# Nanobody variants against the viral A-type inclusion protein of Imperialibacter

Our target was the viral A-type inclusion protein from Imperialibacter, possibly a single domain of it.

Target sequence: MAMKMKKVVFLLFMVATATACSNEQKEQKDALMAEVMAAHDEVMPKMGELRKTAKALQAKADSLAALTDQDFSAEINTLRQTAKRIEDANEVMMEWMRQFEMPDNEAPIAEVLVYLKDQKEKIDKVKDEMLKSLEEGKALE

Starting nanobody, numbered sequentially along the chain: QLQLVESGGGLVQAGGSMRLSCAASRNIFPYSMGWHRQAPGKQRELVAKIEGGITDYADSVKGRFTISRDNTKNTVYLQMNSLKVEDTAVYYCAAFGYDDGEYYWGQGTQVTVSS

The predicted pose of the binder on its target:
Amino acid sequence: MAMKMKKVVFLLFMVATATACSNEQKEQKDALMAEVMAAHDEVMPKMGELRKTAKALQAKADSLAALTDQDFSAEINTLRQTAKRIEDANEVMMEWMRQFEMPDNEAPIAEVLVYLKDQKEKIDKVKDEMLKSLEEGKALE
Amino acid sequence: QLQLVESGGGLVQAGGSMRLSCAASRNIFPYSMGWHRQAPGKQRELVAKIEGGITDYADSVKGRFTISRDNTKNTVYLQMNSLKVEDTAVYYCAAFGYDDGEYYWGQGTQVTVSS
């Protein structure tokens, strides 16, 4: 009697914990997906501004290079290097967008979680580099 | 190539509502998506644009029209409320690609608002 009651209580406890773990994984997936989308949605609209800023820095470097009465080589190098950093940040964002795949609804949730954690790290680095390079570029305009 | 197909147009009474859909043939993440319209005898004009998390609207439709998207369905929507006869036009879905610098256009859907 007591051993059968303990086995039933143990089985009910195991079923309840398995259900809670499944719900937790689904919540983690939804949260990670929202974070990946939020990072993308924040910086994707800035790609045009990045391109415009990089062009402005190159144009400024070209103007300084055309002046023959002073040596602007240090300033020109800084402008061109910063412009390239901005262009590279945009390219990495385009590459991320090309490779990102929306998870299949039928994919095993543990595999989806690993994928989204990896993609979250990647898009966060892309976002940080876009924002930092843009800030540096705007300061040099 | 990216293909866009509009649907949801038709005849509607002034003051009514209508929702347009634009189905894309592939992932819309890399694109700035928008709706343009062309009324008879007029130039094509931007109506609404969605780019990442930012939306923008022509003054003539602010507060009445809402652009939205569903990335999992590769679909963009235009919800049109409080429609006016002046909204009568062919509505085109458009996408601008940052990677190739190109615009892609749908074939358009007619919206007719009757008084």

Every structure and change in binding here was predicted by computation, and none was checked by measurement.

## Mutant 1: E51L/D99E

We began with two acidic binder residues. E51, in CDR2, rested against the target's P45, and D99, in CDR3, against its M94. E51L/D99E yielded a binder predicted to grip the target far less firmly than the starting design did. It had no reliable placement on the target, so we could not tell whether the lost charge at 51 or the longer acid at 99 was responsible. Neither mutation was kept.

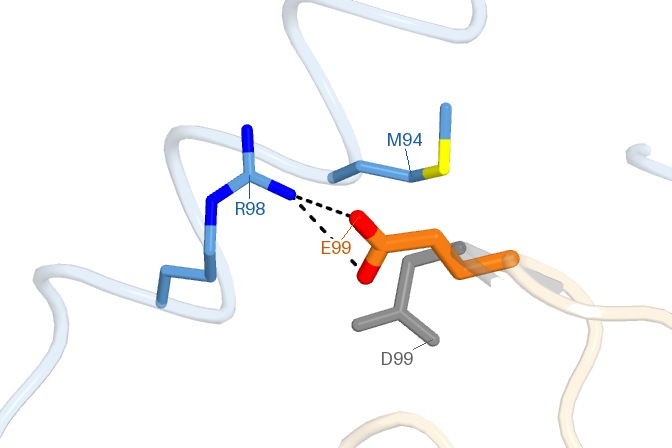
D99E near target M94 and R98, with the old side chain in gray, the new one in orange and target residues in blue. Here and below, any dashes link polar atoms that lie close in one sampled model; only those that persist from model to model count as bonds in the text.

## Mutant 2: N27F

In CDR1, the binder's N27 only grazed the target's M97 and F100. Against the best design so far, still the starting one, the N27F variant lost on predicted affinity. The new ring did reach the target's M102, so the contacts left the loss unexplained. An added hydrophobic contact was no guarantee of a better design.

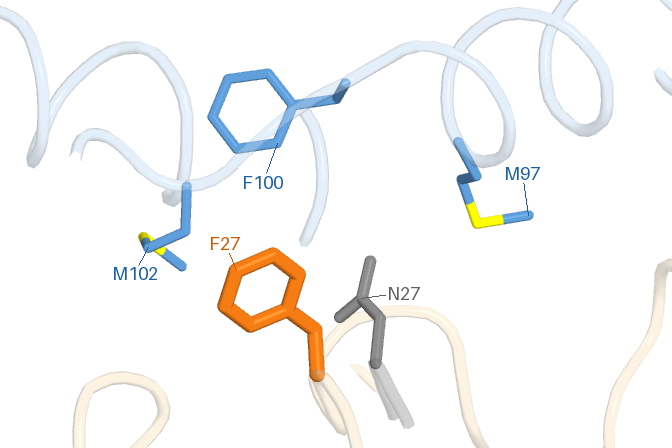
N27F beside target M97, F100 and M102.

## Mutant 3: E51T/Y98R

This pair shortened E51, the neighbor of target P45, and replaced Y98 in CDR3, which lay against target M44 and M47 and made a backbone hydrogen bond to target R51. According to the prediction, E51T/Y98R bound worse than the best design so far.

T51 now touched the target's M44, while R98 touched M44 and M94 and brought its positive charge close to the target's R51. Repulsion between the arginines was a plausible cost, although the threonine may have contributed too.

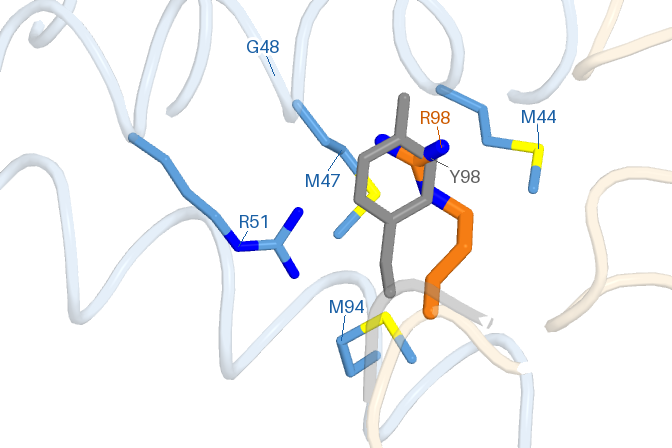
Y98R among target M44, M47, G48, R51 and M94.

## Mutant 4: F29M/D99V

The binder's F29, in CDR1, nestled among target M37, W96 and F100, with a backbone hydrogen bond to H40. It became a flexible methionine, while D99, beside target M94, became a branched valine. On a quick computational pass, F29M/D99V seemed to hurt binding. The modelled complex was too uncertain to read contacts from. Losing a flat ring among aromatic neighbors might have mattered, but we could not separate that from the valine.

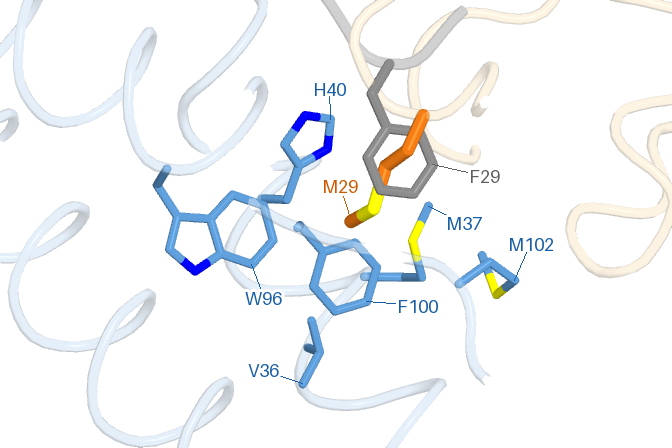
F29M with target M37, H40, W96 and F100 among its surroundings.

## Mutant 5: P30A/G52R

Next came P30 in CDR1, which leaned on the target's M97, and G52 in CDR2, which just brushed its D41, M44 and P45. Following P30A/G52R, the target was expected to be bound far worse than by the best design so far. No dependable binding arrangement emerged. Proline restrains a backbone and glycine allows close approaches, so either mutation could have disturbed how its loop met the target.

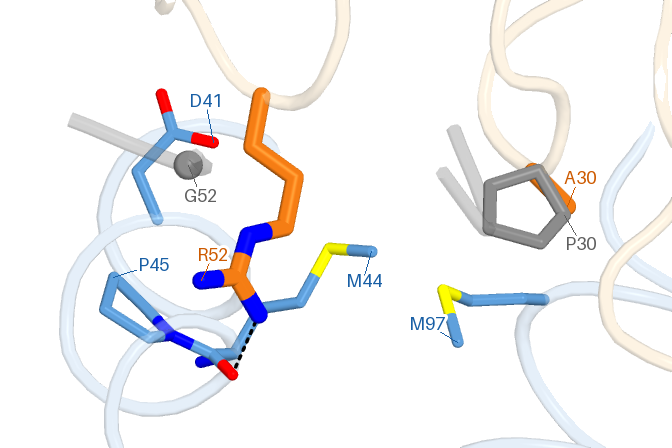
G52R and P30A with target D41, M44, P45 and M97.

## Mutant 6: E51V

Here the binder's E51 changed alone, putting a short hydrophobic side chain where glutamate had met target P45. Modeling suggested that, upon E51V, the binder lost affinity for the target, and its position became uncertain. Glutamate offers a flexible hydrocarbon stretch as well as a charge, and valine perhaps lacked the reach or shape to replace it.

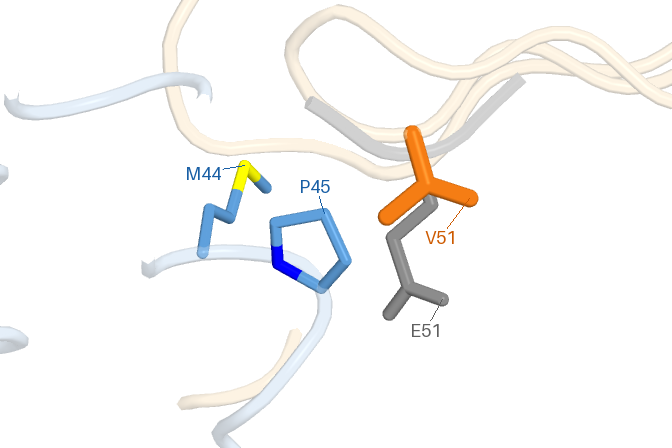
E51V next to target M44 and P45.

## Mutant 7: Y31P

The binder's Y31, in CDR1, made only glancing contact with target M44. Y31P gave a binder with a much weaker computed grip than the best design so far, and no trustworthy docking geometry. With so little direct contact to lose, the likelier cause was structural: proline removes a backbone hydrogen-bond donor and could have bent the loop carrying F29 and P30.

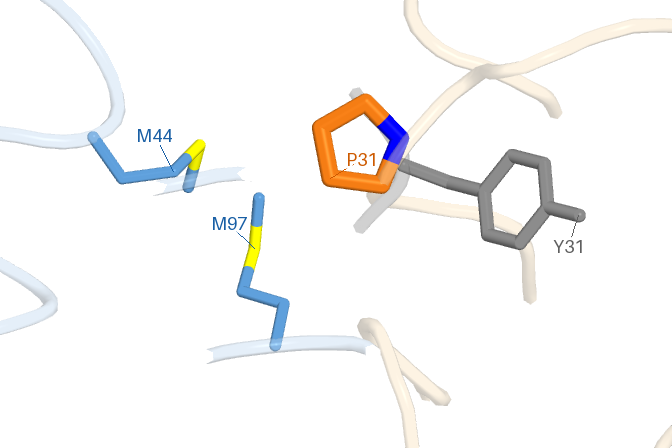
Y31P alongside target M44 and M97.

## Mutant 8: F29L/G52I

This mutant put leucine in place of the ring that sat among target M37, W96 and F100, and isoleucine in place of the glycine skimming target D41, M44 and P45. Against the best design so far, F29L/G52I lost heavily on predicted affinity. The binder could not be placed with confidence. Crowding at position 52 was one possible reason, but this pair alone could not assign the blame.

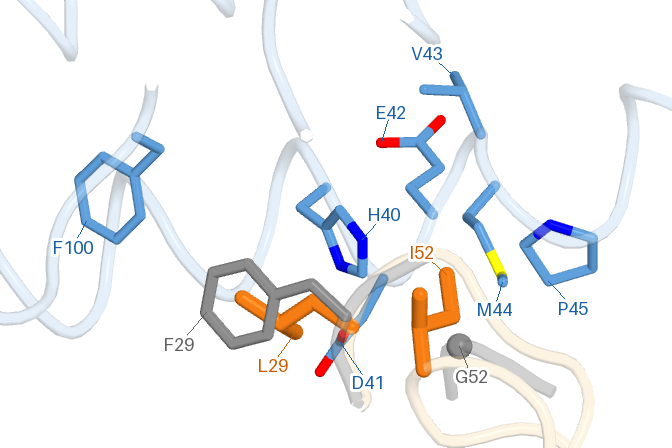
F29L/G52I overlaid on the earlier design's pose, near target H40, D41, M44, P45 and F100.

## Mutant 9: Y31R/E51T

Y31, at the edge of target M44, became arginine, and E51, against target P45, became threonine. The prediction had Y31R/E51T binding far worse than the best design so far, with no settled position on the target. E51T had still allowed a defined complex in mutant 3, which cast some suspicion on Y31R. The tyrosine may have supported the binder's own loops, though that remained an inference.

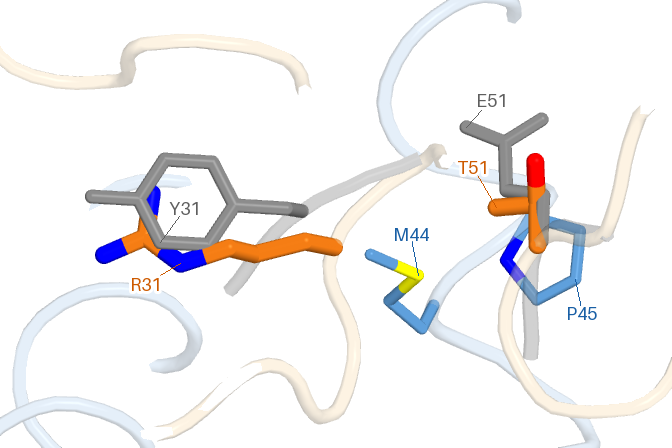
Y31R/E51T superimposed on the earlier design's pose, with target M44 and P45.

## Mutant 10: P30F

Now P30 changed by itself, trading its compact ring against target M97 for a large aromatic one. At first look, P30F seemed to hurt predicted binding badly. There were no reliable new contacts to inspect. Phenylalanine can pair well with methionine, so the position probably depended on proline's small size or backbone restraint more than on hydrophobicity.

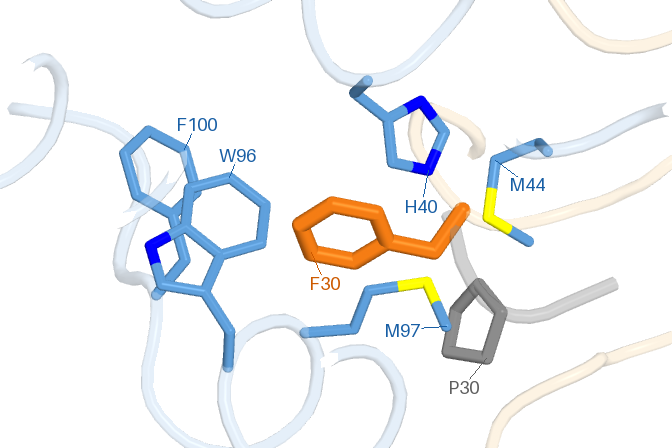
P30F amid target H40, M44, W96, M97 and F100.

## Mutant 11: G52L

This single mutation added a leucine side chain where the binder's G52 lightly met target D41, M44 and P45. After G52L, the target was predicted to be held much more weakly than by the best design so far. No convincing complex formed in the model. Position 52 was now implicated alone, perhaps because CDR2 ran too close to the target helix to admit a side chain.

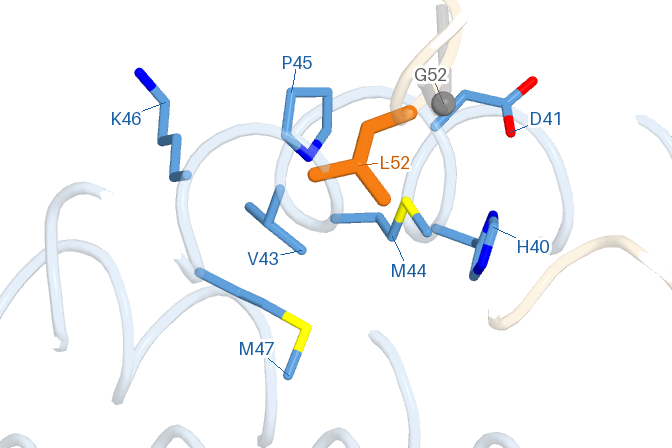
G52L laid onto the earlier design's pose, near target H40, D41, M44 and P45.

## Mutant 12: F29M/D99Y

Methionine again replaced F29 among target M37, W96 and F100, this time with tyrosine replacing D99 beside target M94. Modeling suggested that the binder lost affinity upon F29M/D99Y.

M29 kept those neighbors and the backbone hydrogen bond to target H40, which it now also pressed against. Y99 touched target M47, N90 and M94 and made a backbone hydrogen bond to R51. Elsewhere, the binder's N27 gained a hydrogen bond to the backbone of target M97, and its Y98 reached target P45. But in CDR2, G53 lost its backbone-to-backbone hydrogen bond with target D41, and I54 came off target P45. The gains apparently did not pay for loosening CDR2.

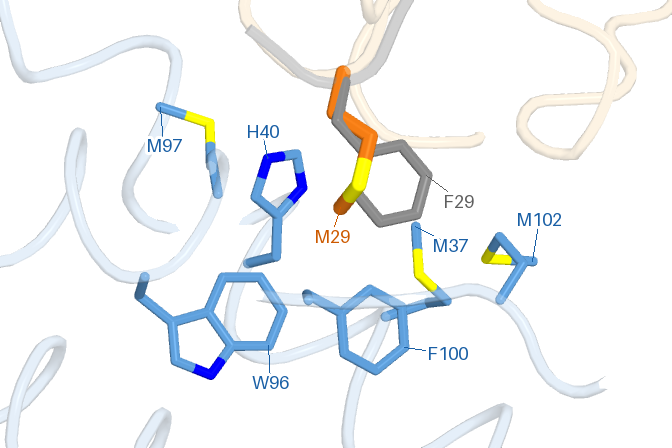
F29M surrounded by target M37, H40, W96, M97, F100 and M102.

## Mutant 13: G52A

Alanine added just a methyl group where the binder's G52 passed target D41, M44 and P45. G52A produced a binder expected to grip far less firmly than the best design so far, and its placement was unresolved. Arginine, isoleucine, leucine and alanine had now all accompanied large losses here. That suggested either no spare room or a backbone conformation that only glycine adopts comfortably.

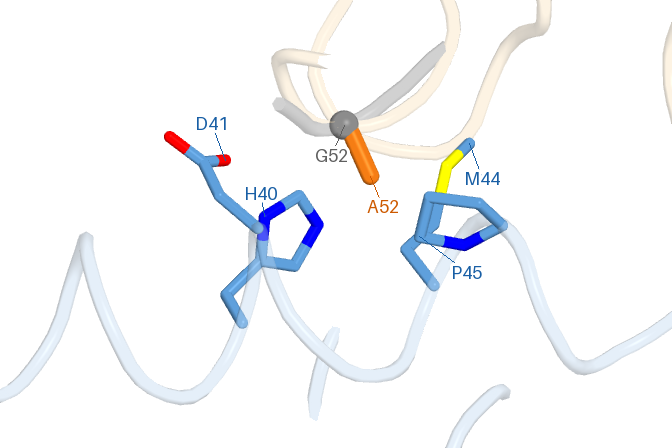
G52A set onto the earlier design's pose, with target H40, D41, M44 and P45.

## Mutant 14: G101Y

The binder's G101, in CDR3, had no lasting contact with the target. Against the best design so far, the G101Y variant won on predicted affinity, and it was carried forward.

Y101 lay against the target's R51 and hydrogen-bonded to it, while the binder's F29 picked up target M97. Tyrosine probably suited this spot because it offers arginine both a flat face and a polar hydroxyl. Unlike G52, this glycine could give way to a large side chain.

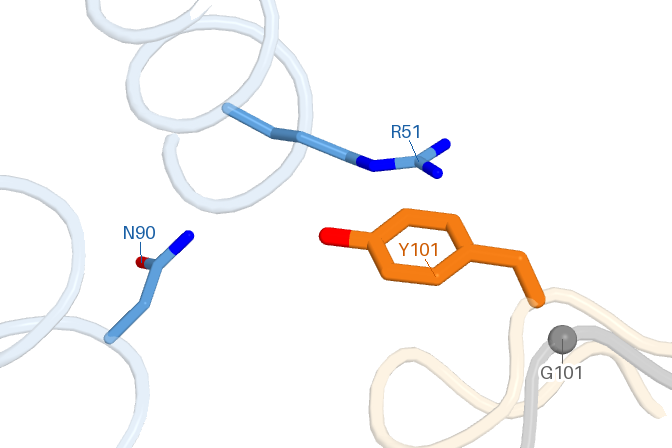
G101Y beside target R51 and N90.

## Mutant 15: F29Y/G53I

On the G101Y background, F29Y added a hydroxyl to the ring enclosed by target M37, H40, W96, M97 and F100. G53I enlarged the CDR2 residue whose backbone bonded to that of target D41. According to the prediction, F29Y/G53I bound far worse than the best design so far. Without a credible complex, two explanations stayed open: a polar group buried in a mostly greasy site, or a branched side chain distorting the CDR2 turn.

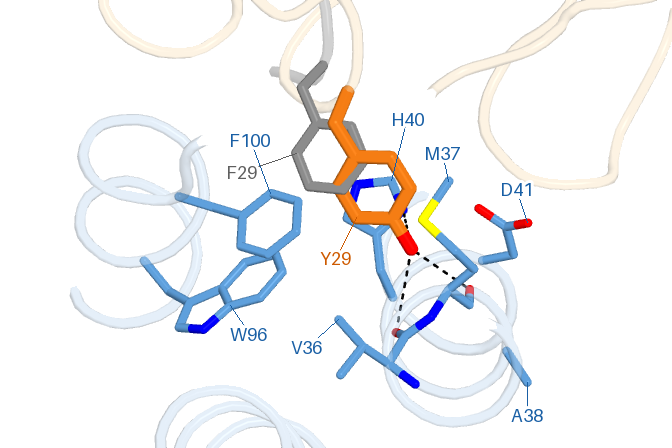
F29Y near target M37, H40, D41, W96 and F100.

## Mutant 16: T55I/D99L

The binder's T55, in CDR2, had no consistent target partner, and D99 still sat against target M94. A quick reading of the prediction said that T55I/D99L helped binding greatly. Both mutations joined G101Y in the best design so far.

L99 touched target M94, M97 and R98, whereas I55 still made no regular contact. Replacing a charge with leucine beside two methionines was an appealing explanation, but neither mutation was tried alone, and I55 could have acted indirectly. Valine and tyrosine at 99 had appeared in losing mutants, though both times with F29M.

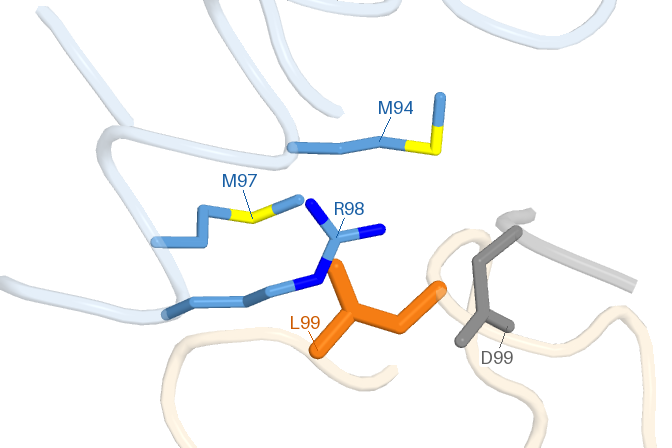
D99L with target M94, M97 and R98.

## Mutant 17: F29L

In this updated binder, F29 touched target M37, H40, M97, F100 and M102. Modeling suggested that, upon F29L, the binder retained about the same affinity, and the mutation was not adopted.

L29 kept target M37, H40 and F100, along with the backbone hydrogen bond to H40, but gave up M97 and M102. The binder's Y98 gained target M44, while its framework residue N71 lost M102. An aromatic ring therefore seemed dispensable on this background, which also pointed toward G52I as the main trouble in mutant 8.

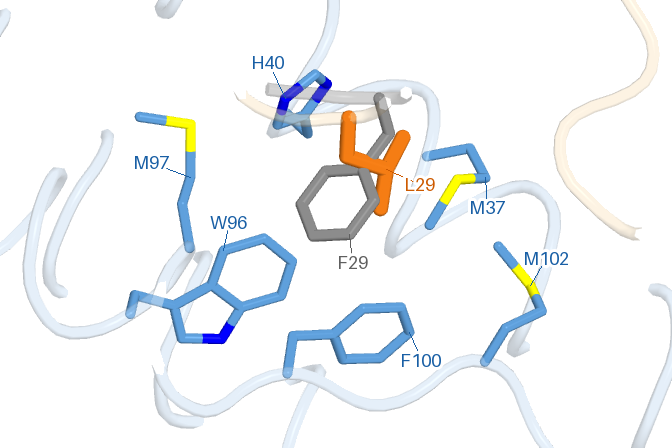
F29L among target M37, H40, W96, M97, F100 and M102.

## What the predictions favored

The best design overall was T55I/D99L/G101Y, predicted to bind far better than the start, with a confidently modelled interface.

Final sequence: QLQLVESGGGLVQAGGSMRLSCAASRNIFPYSMGWHRQAPGKQRELVAKIEGGIIDYADSVKGRFTISRDNTKNTVYLQMNSLKVEDTAVYYCAAFGYLDYEYYWGQGTQVTVSS

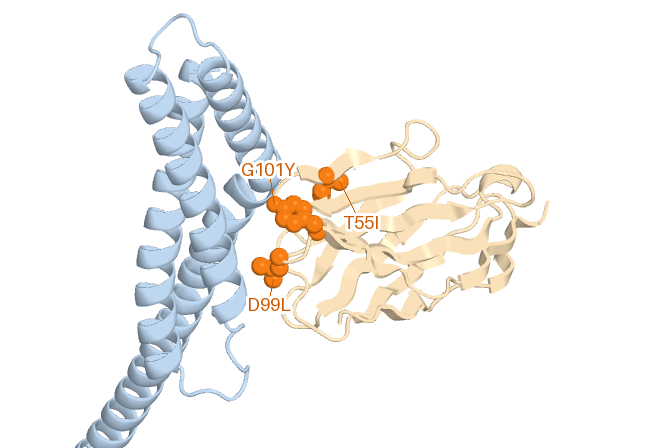
The whole final complex, with the target in pale blue, the binder in pale orange and the side chains from T55I/D99L/G101Y as orange spheres.

So what did this target want? The predictions favored hydrophobic side chains fitted to its methionine-rich surface. In CDR1, that meant phenylalanine or leucine at 29, against target M37, H40 and F100, and proline at 30, against M97. In CDR3, they favored tyrosine at 98 against target M47, leucine at 99 across target M94, M97 and R98 (seen only together with I55), and tyrosine at 101 against target R51.

They also favored keeping CDR2 close to the target helix, with glycine at 52, E51 and I54 against target P45, and the backbone of G53 bonded to target D41. From the binder's framework, R69 added a salt bridge to that same D41, and N71 touched target M102.

The clearest things to avoid were a side chain at binder position 52, phenylalanine at 27 or 30, proline at 31 and valine at 51. Arginine at 31 or 98, tyrosine at 29 and isoleucine at 53 were suspect too, though only from paired mutations. Some of the largest predicted losses came at G52 and Y31, so light contact with the target did not mean that a residue was free to change.